# Working through a helical binder for a DUF192 domain

A phenylalanine side chain on a short helix, with a second one four residues further along, gives this target site its character. The target is a DUF192 domain-containing protein from Bacillaceae, and the sequence shown may be only one of its domains. The binder is a 65-residue minibinder of three helices.

Target sequence: MENYHSLHIKSADTFTKRFIGLMFKPSIHNSGLLLSPCNSVHMFFMRFPIDVVFVDQVGKIILCIKELKPWRVSPIVKNSYYVLEMPCGSIDQFNLHEGKRIVIPKDRKDFFISIISENNKNHLRFL

Starting binder: DSFIRTLRIGLAYAMANFGIDRKEVEREFRELLRRRNEGEELSDEERFELMVAHLVLQLWKKFND

Predicted starting complex, target first:
Amino acid sequence: MENYHSLHIKSADTFTKRFIGLMFKPSIHNSGLLLSPCNSVHMFFMRFPIDVVFVDQVGKIILCIKELKPWRVSPIVKNSYYVLEMPCGSIDQFNLHEGKRIVIPKDRKDFFISIISENNKNHLRFL
Amino acid sequence: DSFIRTLRIGLAYAMANFGIDRKEVEREFRELLRRRNEGEELSDEERFELMVAHLVLQLWKKFND
């Protein structure tokens, strides 16, 4: 099994960490950020666009925004509790879409998102 | 001066539109400050977090006077 992609996701679970996010970073490479609780994001001081996914408390994807550009602000997304910030292309790569259920580890500061191919189907796994 | 002014404007916008838990920010500020005062060398990221937490509390006081 050699066909998987992994992102190392850090958690931002305080206001300060959520506000700071990925500010001033020159790039994001094989990594991302999980914001919680969160229902809107800002791109202040961002240096690159990102893919953003809004998720409710039970793991249902509510909204996907591809390539959210620097200095933009997302809408306020009703019922969103988690926001996943990832490199551009991640929404397509992990086949993420509104209504899809995903599992988010609740008690971890860091975790990994991987695609695991199984019987010609891709499965998102959070480790 | 220009960096801090722009940061404060963005932060004020975020606080007004996305809300904050003041007690959460205060706990974070106090914990980071305690670690530094006890001699721990905070990372660059943690020092930035401390500065942002401080600005939030200053702005909160200003908004609620």
């Amino acid at each position: 099994m050699e066909n998987y992609h992994s992102l190392h996701i850090k958690s931002a679970d305080t206001f300060t960490k959520r506000f700071i996010g990925l500010m001033f970073k020159p790039s994001i490479h094989n990594s991302g950020l999980l914001l919680s609780p969160c229902n809107s994001v800002h791109m202040f001081f961002m240096r690159f666009p990102i893919d953003v996914v809004f998720v409710d408390q039970v793991g249902k994807i509510i909204l996907c925004i591809k390539e959210l550009k620097p200095w933009r602000v997302s809408p306020i997304v009703k019922n969103s509790y988690y926001v996943l910030e990832m490199p551009c292309g991640s929404i397509d790569q992990f086949n993420l879409h509104e209504g899809k259920r995903i599992v988010i580890p609740k008690d971890r500061k860091d975790f990994f998102i991987s695609i695991i191919s199984e019987n010609n189907k891709n499965h998102l796994r959070f480790l | 001066d220009s960096f801090i002014r722009t940061l404060r404007i963005g932060l004020a916008y975020a606080m007004a539109n996305f809300g904050i838990d003041r007690k959460e920010v205060e706990r974070e500020f106090r914990e980071l400050l305690r670690r530094r005062n006890e001699g721990e060398e905070l990372s660059d990221e943690e020092r930035f977090e401390l500065m942002v937490a401080h600005l939030v509390l200053q702005l909160w006081k200003k908004f609620n006077d």

Those two phenylalanines are the target's F15 and F19. Around them lie T14, T16, K17, R18 and I20, and nearby loops add F24, S40, F44, F45 and V73. In the starting model, binder helix 1 lays F3, L7, L11 and F18 across this surface, helix 2 brings E24 and E28 to the threonine end, and helix 3 adds F48, E49 and V52.

Every structure and every outcome below is computed; nothing has been measured at the bench. Each mutant is compared with the incumbent, the best design so far.

## 1. E28L

Could you check whether E28L gives the target a stronger partner than the incumbent? No, the prediction is a weaker one. In the incumbent, E28 on helix 2 hydrogen-bonds to the target's T14 and T16 and rests against both. The model finds no dependable placement for the mutant, so L28's own contacts are unknown. A likely reason is that leucine cannot replace those hydrogen bonds. The starting design remains the incumbent.

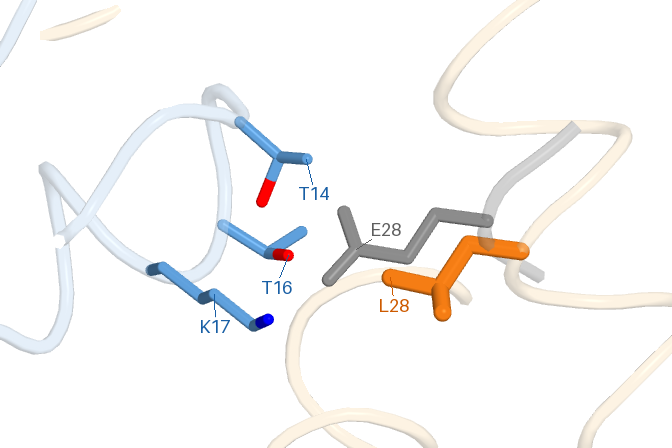
Close-up of E28L, with the old side chain in gray, the new one in orange and the target's T14, T16 and K17 in blue. Throughout, dashed lines are the polar contacts of just the one model drawn; the text counts only contacts that most of the models share.

## 2. R27E

What does R27E do to the binder's affinity for the target? Nothing meaningful; predicted affinity holds steady. R27 is also on helix 2, one position from E28, but it has no lasting contact with the target, and neither does E27. Reversing a charge here probably matters little because the side chain is not part of the interface. The incumbent stays.

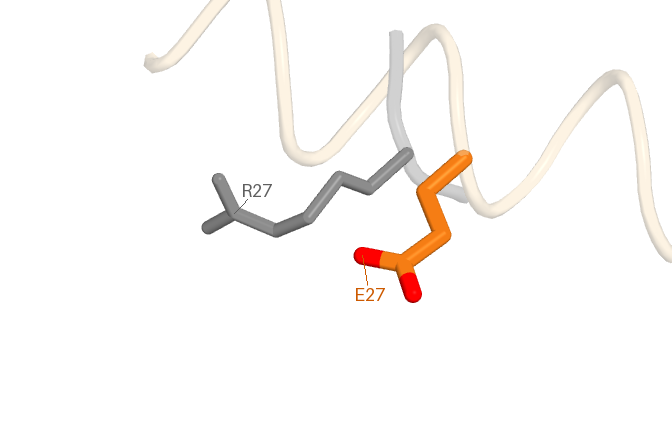
Close-up of R27E, where no target residue is close enough to be drawn.

## 3. F3I/F18Q/F48V/V52S

Statement: F3I/F18Q/F48V/V52S would impair recognition of the target. True? True, recognition is predicted to be impaired. Before the change, F3 lies on the target's F24, F18 on S40 and V73, F48 on I20 and F24, and V52 on T16 and I20. The mutant has no reliably modelled pose to compare. All four mutations shrink a nonpolar side chain or make it polar, which probably costs greasy contact, but the set cannot show which one matters most. The incumbent stays.

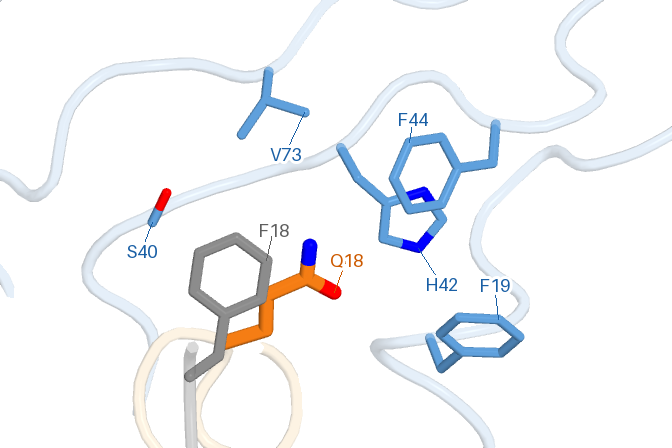
Close-up of F18Q laid onto the earlier design's pose, with the target's F19, S40, H42, F44 and V73.

## 4. F3Y/F18Q/E28K/E49K

How does the F3Y/F18Q/E28K/E49K mutant stack up against the incumbent on binding? Behind it, by prediction. F3 and F18 have the roles just described, E28 holds the two threonines, and E49 on helix 3 sits against the target's K17 and I20. Again the mutant's docking is too uncertain to read. One plausible cost is charge, since K49 would bring a second positive group towards the target's K17. With four mutations together, that remains a suspicion, and the incumbent stays.

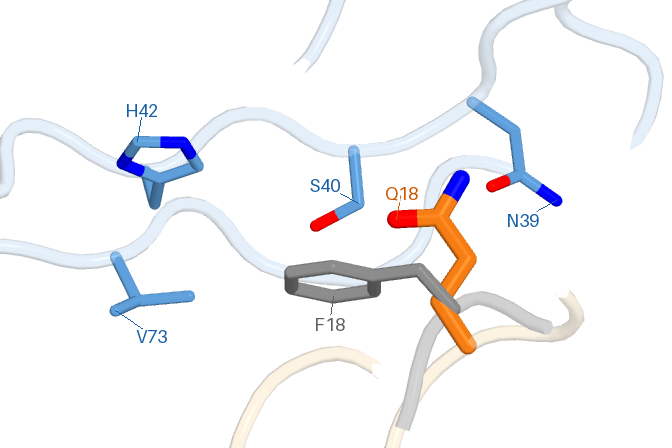
Close-up of F18Q laid onto the earlier design's pose, with the target's N39, S40, H42 and V73.

## 5. G10A

Does G10A compromise binding relative to the incumbent? No, it is a predicted improvement. G10, in the middle of helix 1, only grazes the target's F19 and F44, whereas A10 makes full contact with both. Elsewhere, F3 reaches F45, A14 reaches F15, and E49 forms a salt bridge with the target's K17. In exchange, E24 loses a hydrogen bond to the backbone of F15, and V25 loses its contact with F15. The added methyl group probably helps by giving the two aromatic rings a nonpolar surface to meet. A10 is carried forward in the new incumbent.

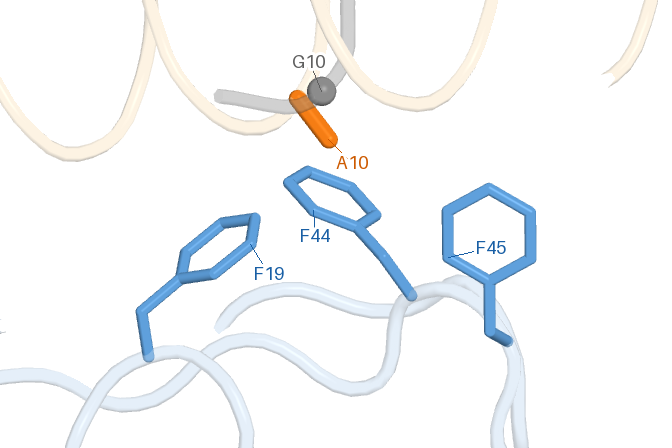
Close-up of G10A, with the target's F19, F44 and F45.

## 6. L11I/F18N

Could L11I/F18N make a stronger partner for the target than the incumbent? Yes, a stronger one is predicted. L11 touches the target's F15 and F19, while I11 keeps only F19. At the end of helix 1, F18 rests on S40, and N18 replaces that contact with a hydrogen bond to the same serine. E24 also regains its hydrogen bond to the backbone of F15. Asparagine probably suits a polar serine better than a phenylalanine ring does, though the pair does not separate the two effects. Both mutations are carried forward.

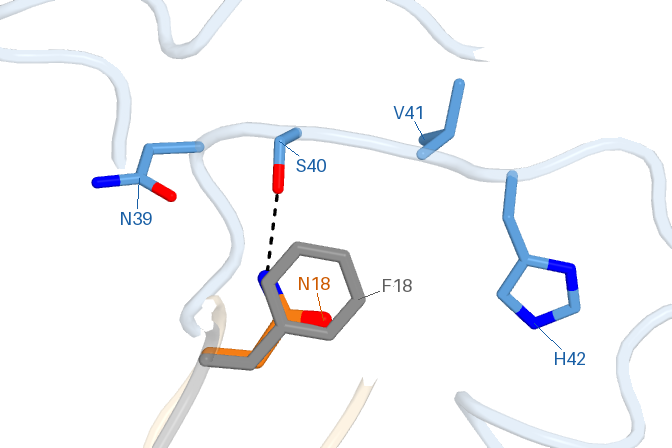
Close-up of F18N, with the target's N39, S40, V41 and H42.

## 7. A14F/N17K/E49R/V56A

What does A14F/N17K/E49R/V56A do to the binder's affinity for the target? The prediction is that it raises it. F14 keeps A14's contacts with the target's F15 and F19 and adds R18. The binder's K17 settles on I76, which N17 only brushes. R49 gains a hydrogen bond to T16 and touches T16, K17 and I20, despite sitting close to K17's like charge. A56 still touches F15, as V56 does. E24 also gains a salt bridge with the target's R18, though it loses its hydrogen bond to F15's backbone. Larger side chains at 14 and 17 probably cover more of the target, but no single mutation can claim the gain. All four are carried forward.

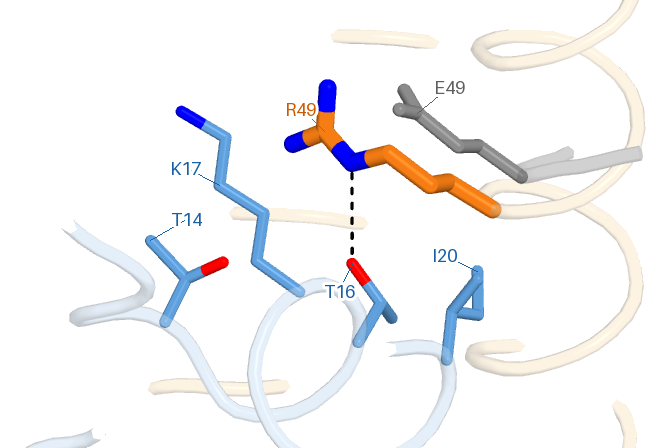
Close-up of E49R, with the target's T14, T16, K17 and I20.

## 8. Y13I

Statement: Y13I would impair recognition of the target. True? Not true; recognition is predicted to improve, and by a large margin. Y13 on helix 1 lies against the target's F44 and V73, and I13 touches the same two residues. The binder's K17 now also reaches S40 and V73, and E24 recovers its hydrogen bond to the backbone of F15. Isoleucine, wholly nonpolar, may simply suit this greasy spot better than tyrosine with its hydroxyl. Even so, the contacts do not fully account for so large a step. I13 is carried forward.

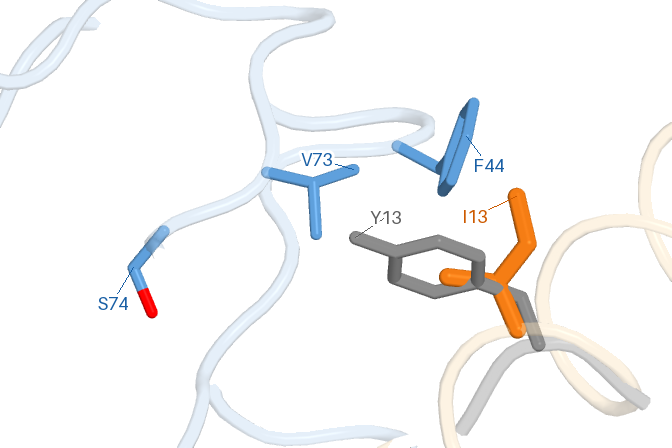
Close-up of Y13I, with the target's F44, V73 and S74.

## 9. F14W/E24N/F48K/A53D

How does the F14W/E24N/F48K/A53D mutant stack up against the incumbent on binding? Far behind it, by prediction. W14 keeps all of F14's neighbors: F15, R18, F19 and H42. N24, however, loses both the salt bridge with the target's R18 and the hydrogen bond to F15's backbone. K48 still touches I20 and F24 and hydrogen-bonds to the backbone of M23, but it sits near the like charge of K25. D53 gains a hydrogen bond to T16. The likeliest cost is placing charge at 48, among nonpolar neighbors, though the set does not prove it. The incumbent stays.

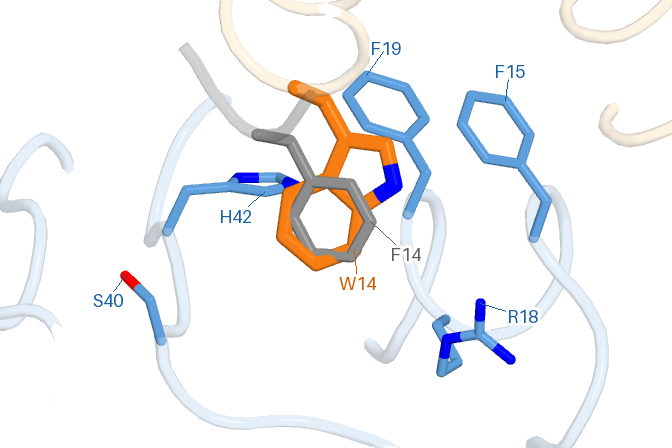
Close-up of F14W, with the target's F15, R18, F19, S40 and H42.

## 10. E24R/E28L/F48R/R49L

Does E24R/E28L/F48R/R49L compromise binding relative to the incumbent? Yes, severely, according to the prediction. The incumbent's E24 pairs with the target's R18, E28 hydrogen-bonds to T14 and T16, F48 covers I20, M23 and F24, and R49 hydrogen-bonds to T16. No trustworthy arrangement emerges for the mutant. R24 would face R18 with a like charge, a probable penalty, and E28L already looks harmful alone. The shares of the other mutations stay unknown, and the incumbent stays.

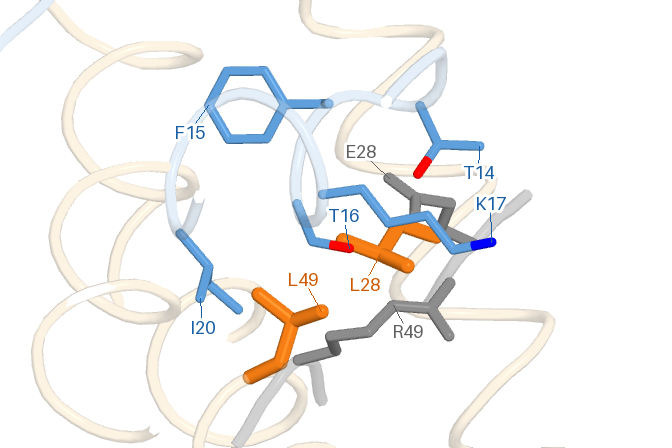
Close-up of R49L and E28L laid onto the earlier design's pose, with the target's T14, F15, T16, K17 and I20.

## 11. E24Q/R49Y

Is E24Q/R49Y a stronger partner for the target than the incumbent? No, a weaker one is predicted. Q24 touches T14 but gives up the salt bridge with R18 and the hydrogen bond to F15's backbone. Y49 still covers T16, K17 and I20 but loses the hydrogen bond to T16. New contacts appear elsewhere, including hydrogen bonds from the binder's K17 to N39 and S74, while I13 loses V73 and N18 loses its packing on S40. The lost polar contacts probably outweigh the new ones, but the pair leaves the blame shared. The incumbent stays.

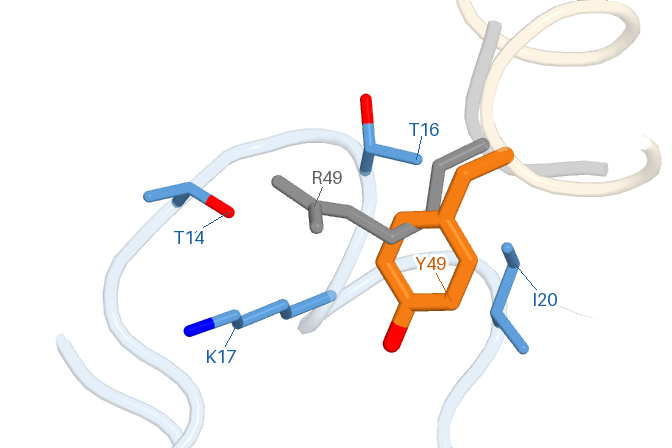
Close-up of R49Y, with the target's T14, T16, K17 and I20.

## 12. E24L

What does E24L do to the binder's affinity for the target? Nothing meaningful; the predicted affinity holds steady. This is surprising on contacts alone, since E24's salt bridge with R18 and hydrogen bond to F15's backbone both vanish, and L24 makes no lasting contact in return. The contacts do not explain the tie. It does suggest that E24's polar links are not essential on their own. The incumbent stays.

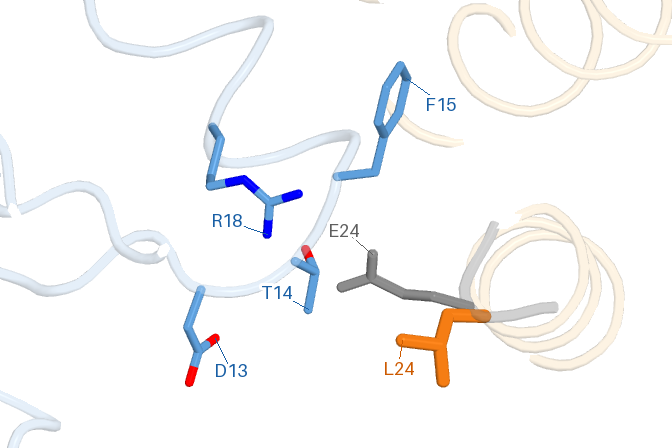
Close-up of E24L, with the target's D13, T14, F15 and R18.

## 13. I13N

Statement: I13N would impair recognition of the target. True? True, recognition is predicted to be impaired. I13 sits against the target's F44 and V73, while N13 merely grazes V73. E24's hydrogen bond to the backbone of F15 goes too. A polar amide is probably a poor match for a phenylalanine and a valine. The incumbent stays.

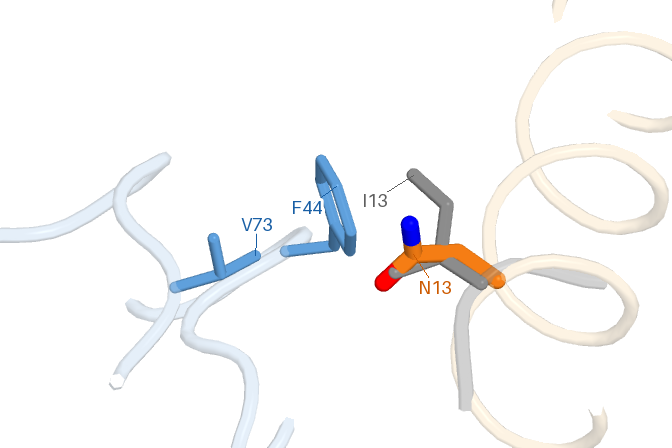
Close-up of I13N, with the target's F44 and V73.

## 14. F3I/N18F/F48L/A53S

How does the F3I/N18F/F48L/A53S mutant stack up against the incumbent on binding? Far behind it, by prediction. I3 only brushes F45, where F3 covers both F24 and F45. F18 still touches S40 but loses N18's hydrogen bonds to S40 and to N39's backbone. L48 keeps I20 and F24 but not M23, and S53 grazes T16 just as A53 does. I13 also loses F44 and V73. The smaller side chain at 3 and the lost polar contacts at 18 are both plausible causes, and the set cannot rank them. The incumbent stays.

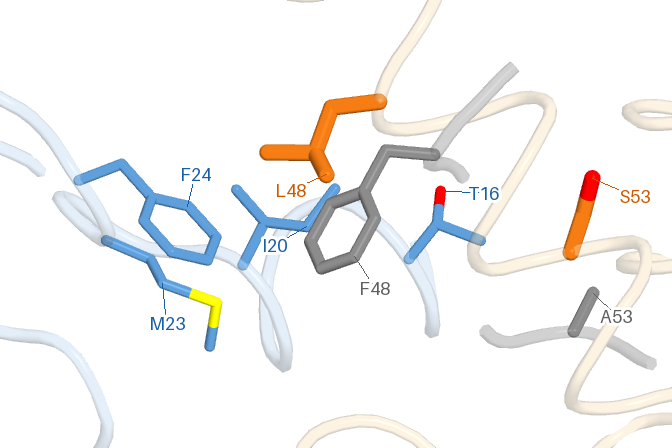
Close-up of F48L and A53S, with the target's T16, I20, M23 and F24.

## 15. A10I/E24L/F48R/V52L

Does A10I/E24L/F48R/V52L compromise binding relative to the incumbent? Yes, by a wide margin in the prediction. A10 fits against F19 and F44, F48 covers I20, M23 and F24, and V52 touches T16, F19 and I20. The mutant's pose is not dependable enough to show what replaces them. E24L is neutral alone, so suspicion falls on the other three, perhaps especially the charge that R48 brings to a nonpolar patch. The incumbent stays.

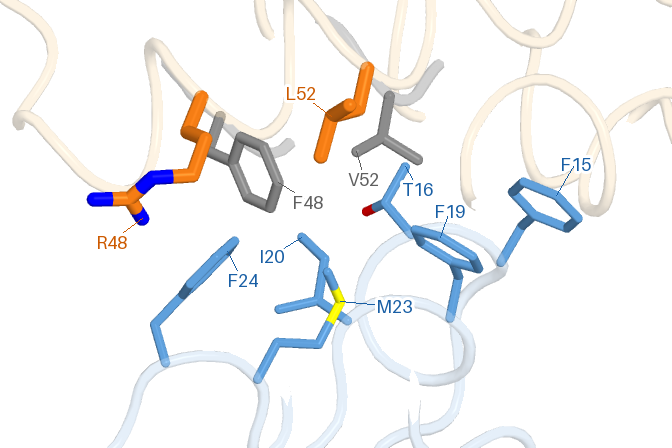
Close-up of V52L and F48R laid onto the earlier design's pose, with the target's F15, T16, F19, I20, M23 and F24.

## 16. I11Y/R49N

Would I11Y/R49N give the target a stronger partner than the incumbent? No, a far weaker one is predicted. I11 rests on F19, and R49 reaches T16, K17 and I20. How the mutant would sit is left unresolved. Tyrosine is bulkier than isoleucine and asparagine is shorter than arginine, so either change could disturb the fit, and the pair cannot say which does. The incumbent stays.

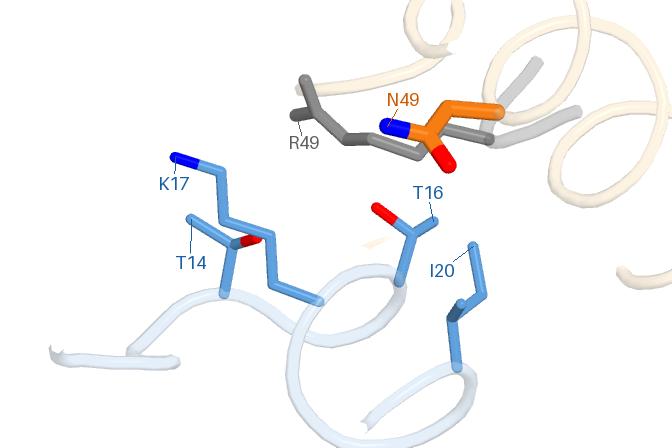
Close-up of R49N laid onto the earlier design's pose, with the target's T14, T16, K17 and I20.

## 17. L7Y/F14Y/E24F/F48Y

What does L7Y/F14Y/E24F/F48Y do to the binder's affinity for the target? It lowers it greatly, by prediction. L7 lies on F19 and F45, F14 on F15, R18, F19 and H42, and F48 on I20, M23 and F24. No firm pose exists for the mutant. Three of the mutations put a hydroxyl into largely nonpolar surroundings, a probable cost, though their separate effects are hidden. The incumbent stays.

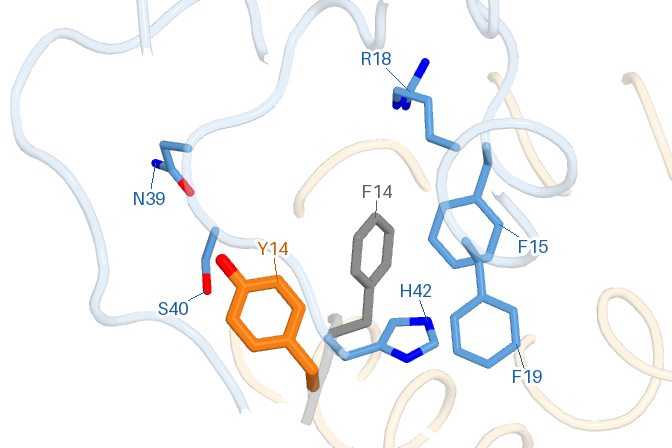
Close-up of F14Y laid onto the earlier design's pose, with the target's F15, R18, F19, N39, S40 and H42.

## 18. F48L

Statement: F48L would impair recognition of the target. True? Not true; recognition is predicted to stay steady. L48 keeps I20 and F24 and drops M23. Several contacts elsewhere also go: I13 with V73, N18's packing on S40, and E24's hydrogen bond to F15's backbone. Leucine is still nonpolar, which may be enough at this position. The incumbent stays.

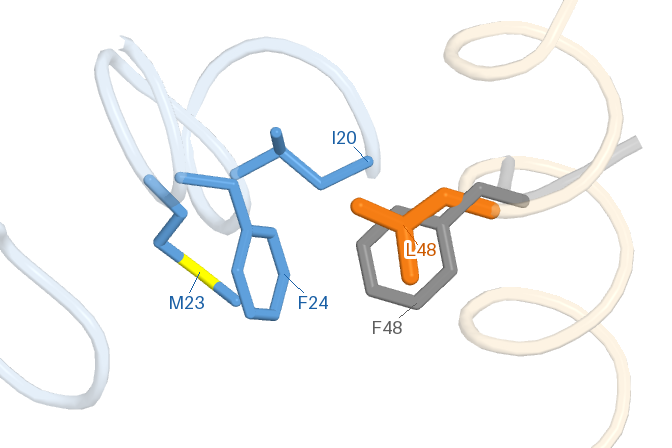
Close-up of F48L, with the target's I20, M23 and F24.

## 19. I11M

How does the I11M mutant stack up against the incumbent on binding? Roughly level, by prediction. M11 touches F15 as well as I11's partner F19, but M15 loses its own contact with F15. The gain and the loss probably offset each other. The incumbent stays.

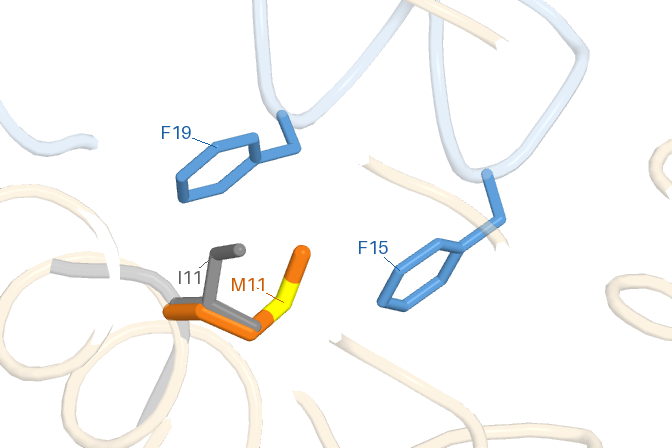
Close-up of I11M, with the target's F15 and F19.

## The final design and what this target wants

The overall best is the mutant from problem 8, predicted to bind far better than the start. It carries G10A, L11I, Y13I, A14F, N17K, F18N, E49R and V56A.

Final binder: DSFIRTLRIAIAIFMAKNGIDRKEVEREFRELLRRRNEGEELSDEERFRLMVAHLALQLWKKFND

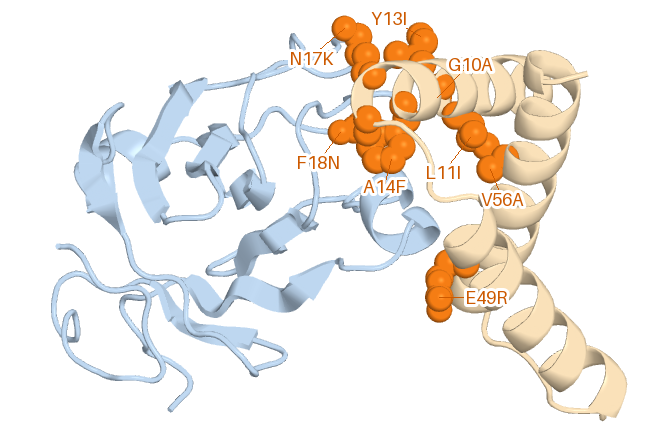
The whole final complex, with the target in pale blue, the binder in pale orange and the side chains that differ from the start as orange spheres.

The predictions favor a nonpolar face on helix 1. Position 10 prefers alanine to glycine. Position 13 wants isoleucine: tyrosine is worse there, and so is asparagine. Position 11 accepts isoleucine or methionine against F19. Phenylalanine at 14 arrives within a winning set, and its tyrosine and tryptophan replacements appear only in losing ones, so its own worth is likely but unproven.

Polar side chains belong at the edges. E28 should stay, because its hydrogen bonds to T14 and T16 are lost in E28L, which is predicted weaker by itself. Asparagine at 18, facing S40, and arginine at 49, facing T16, both arrive in winning sets, so their individual shares are uncertain. E24 makes attractive contacts, yet leucine does equally well there, and R27 appears free to vary.

Position 48 wants a nonpolar side chain, and phenylalanine and leucine are level. Lysine and arginine there occur only in badly losing sets, so charge in that patch is best avoided, with the caution that other mutations came along. The same caution covers F3, L7 and V52, whose replacements were never tried alone: keeping them is the safer choice.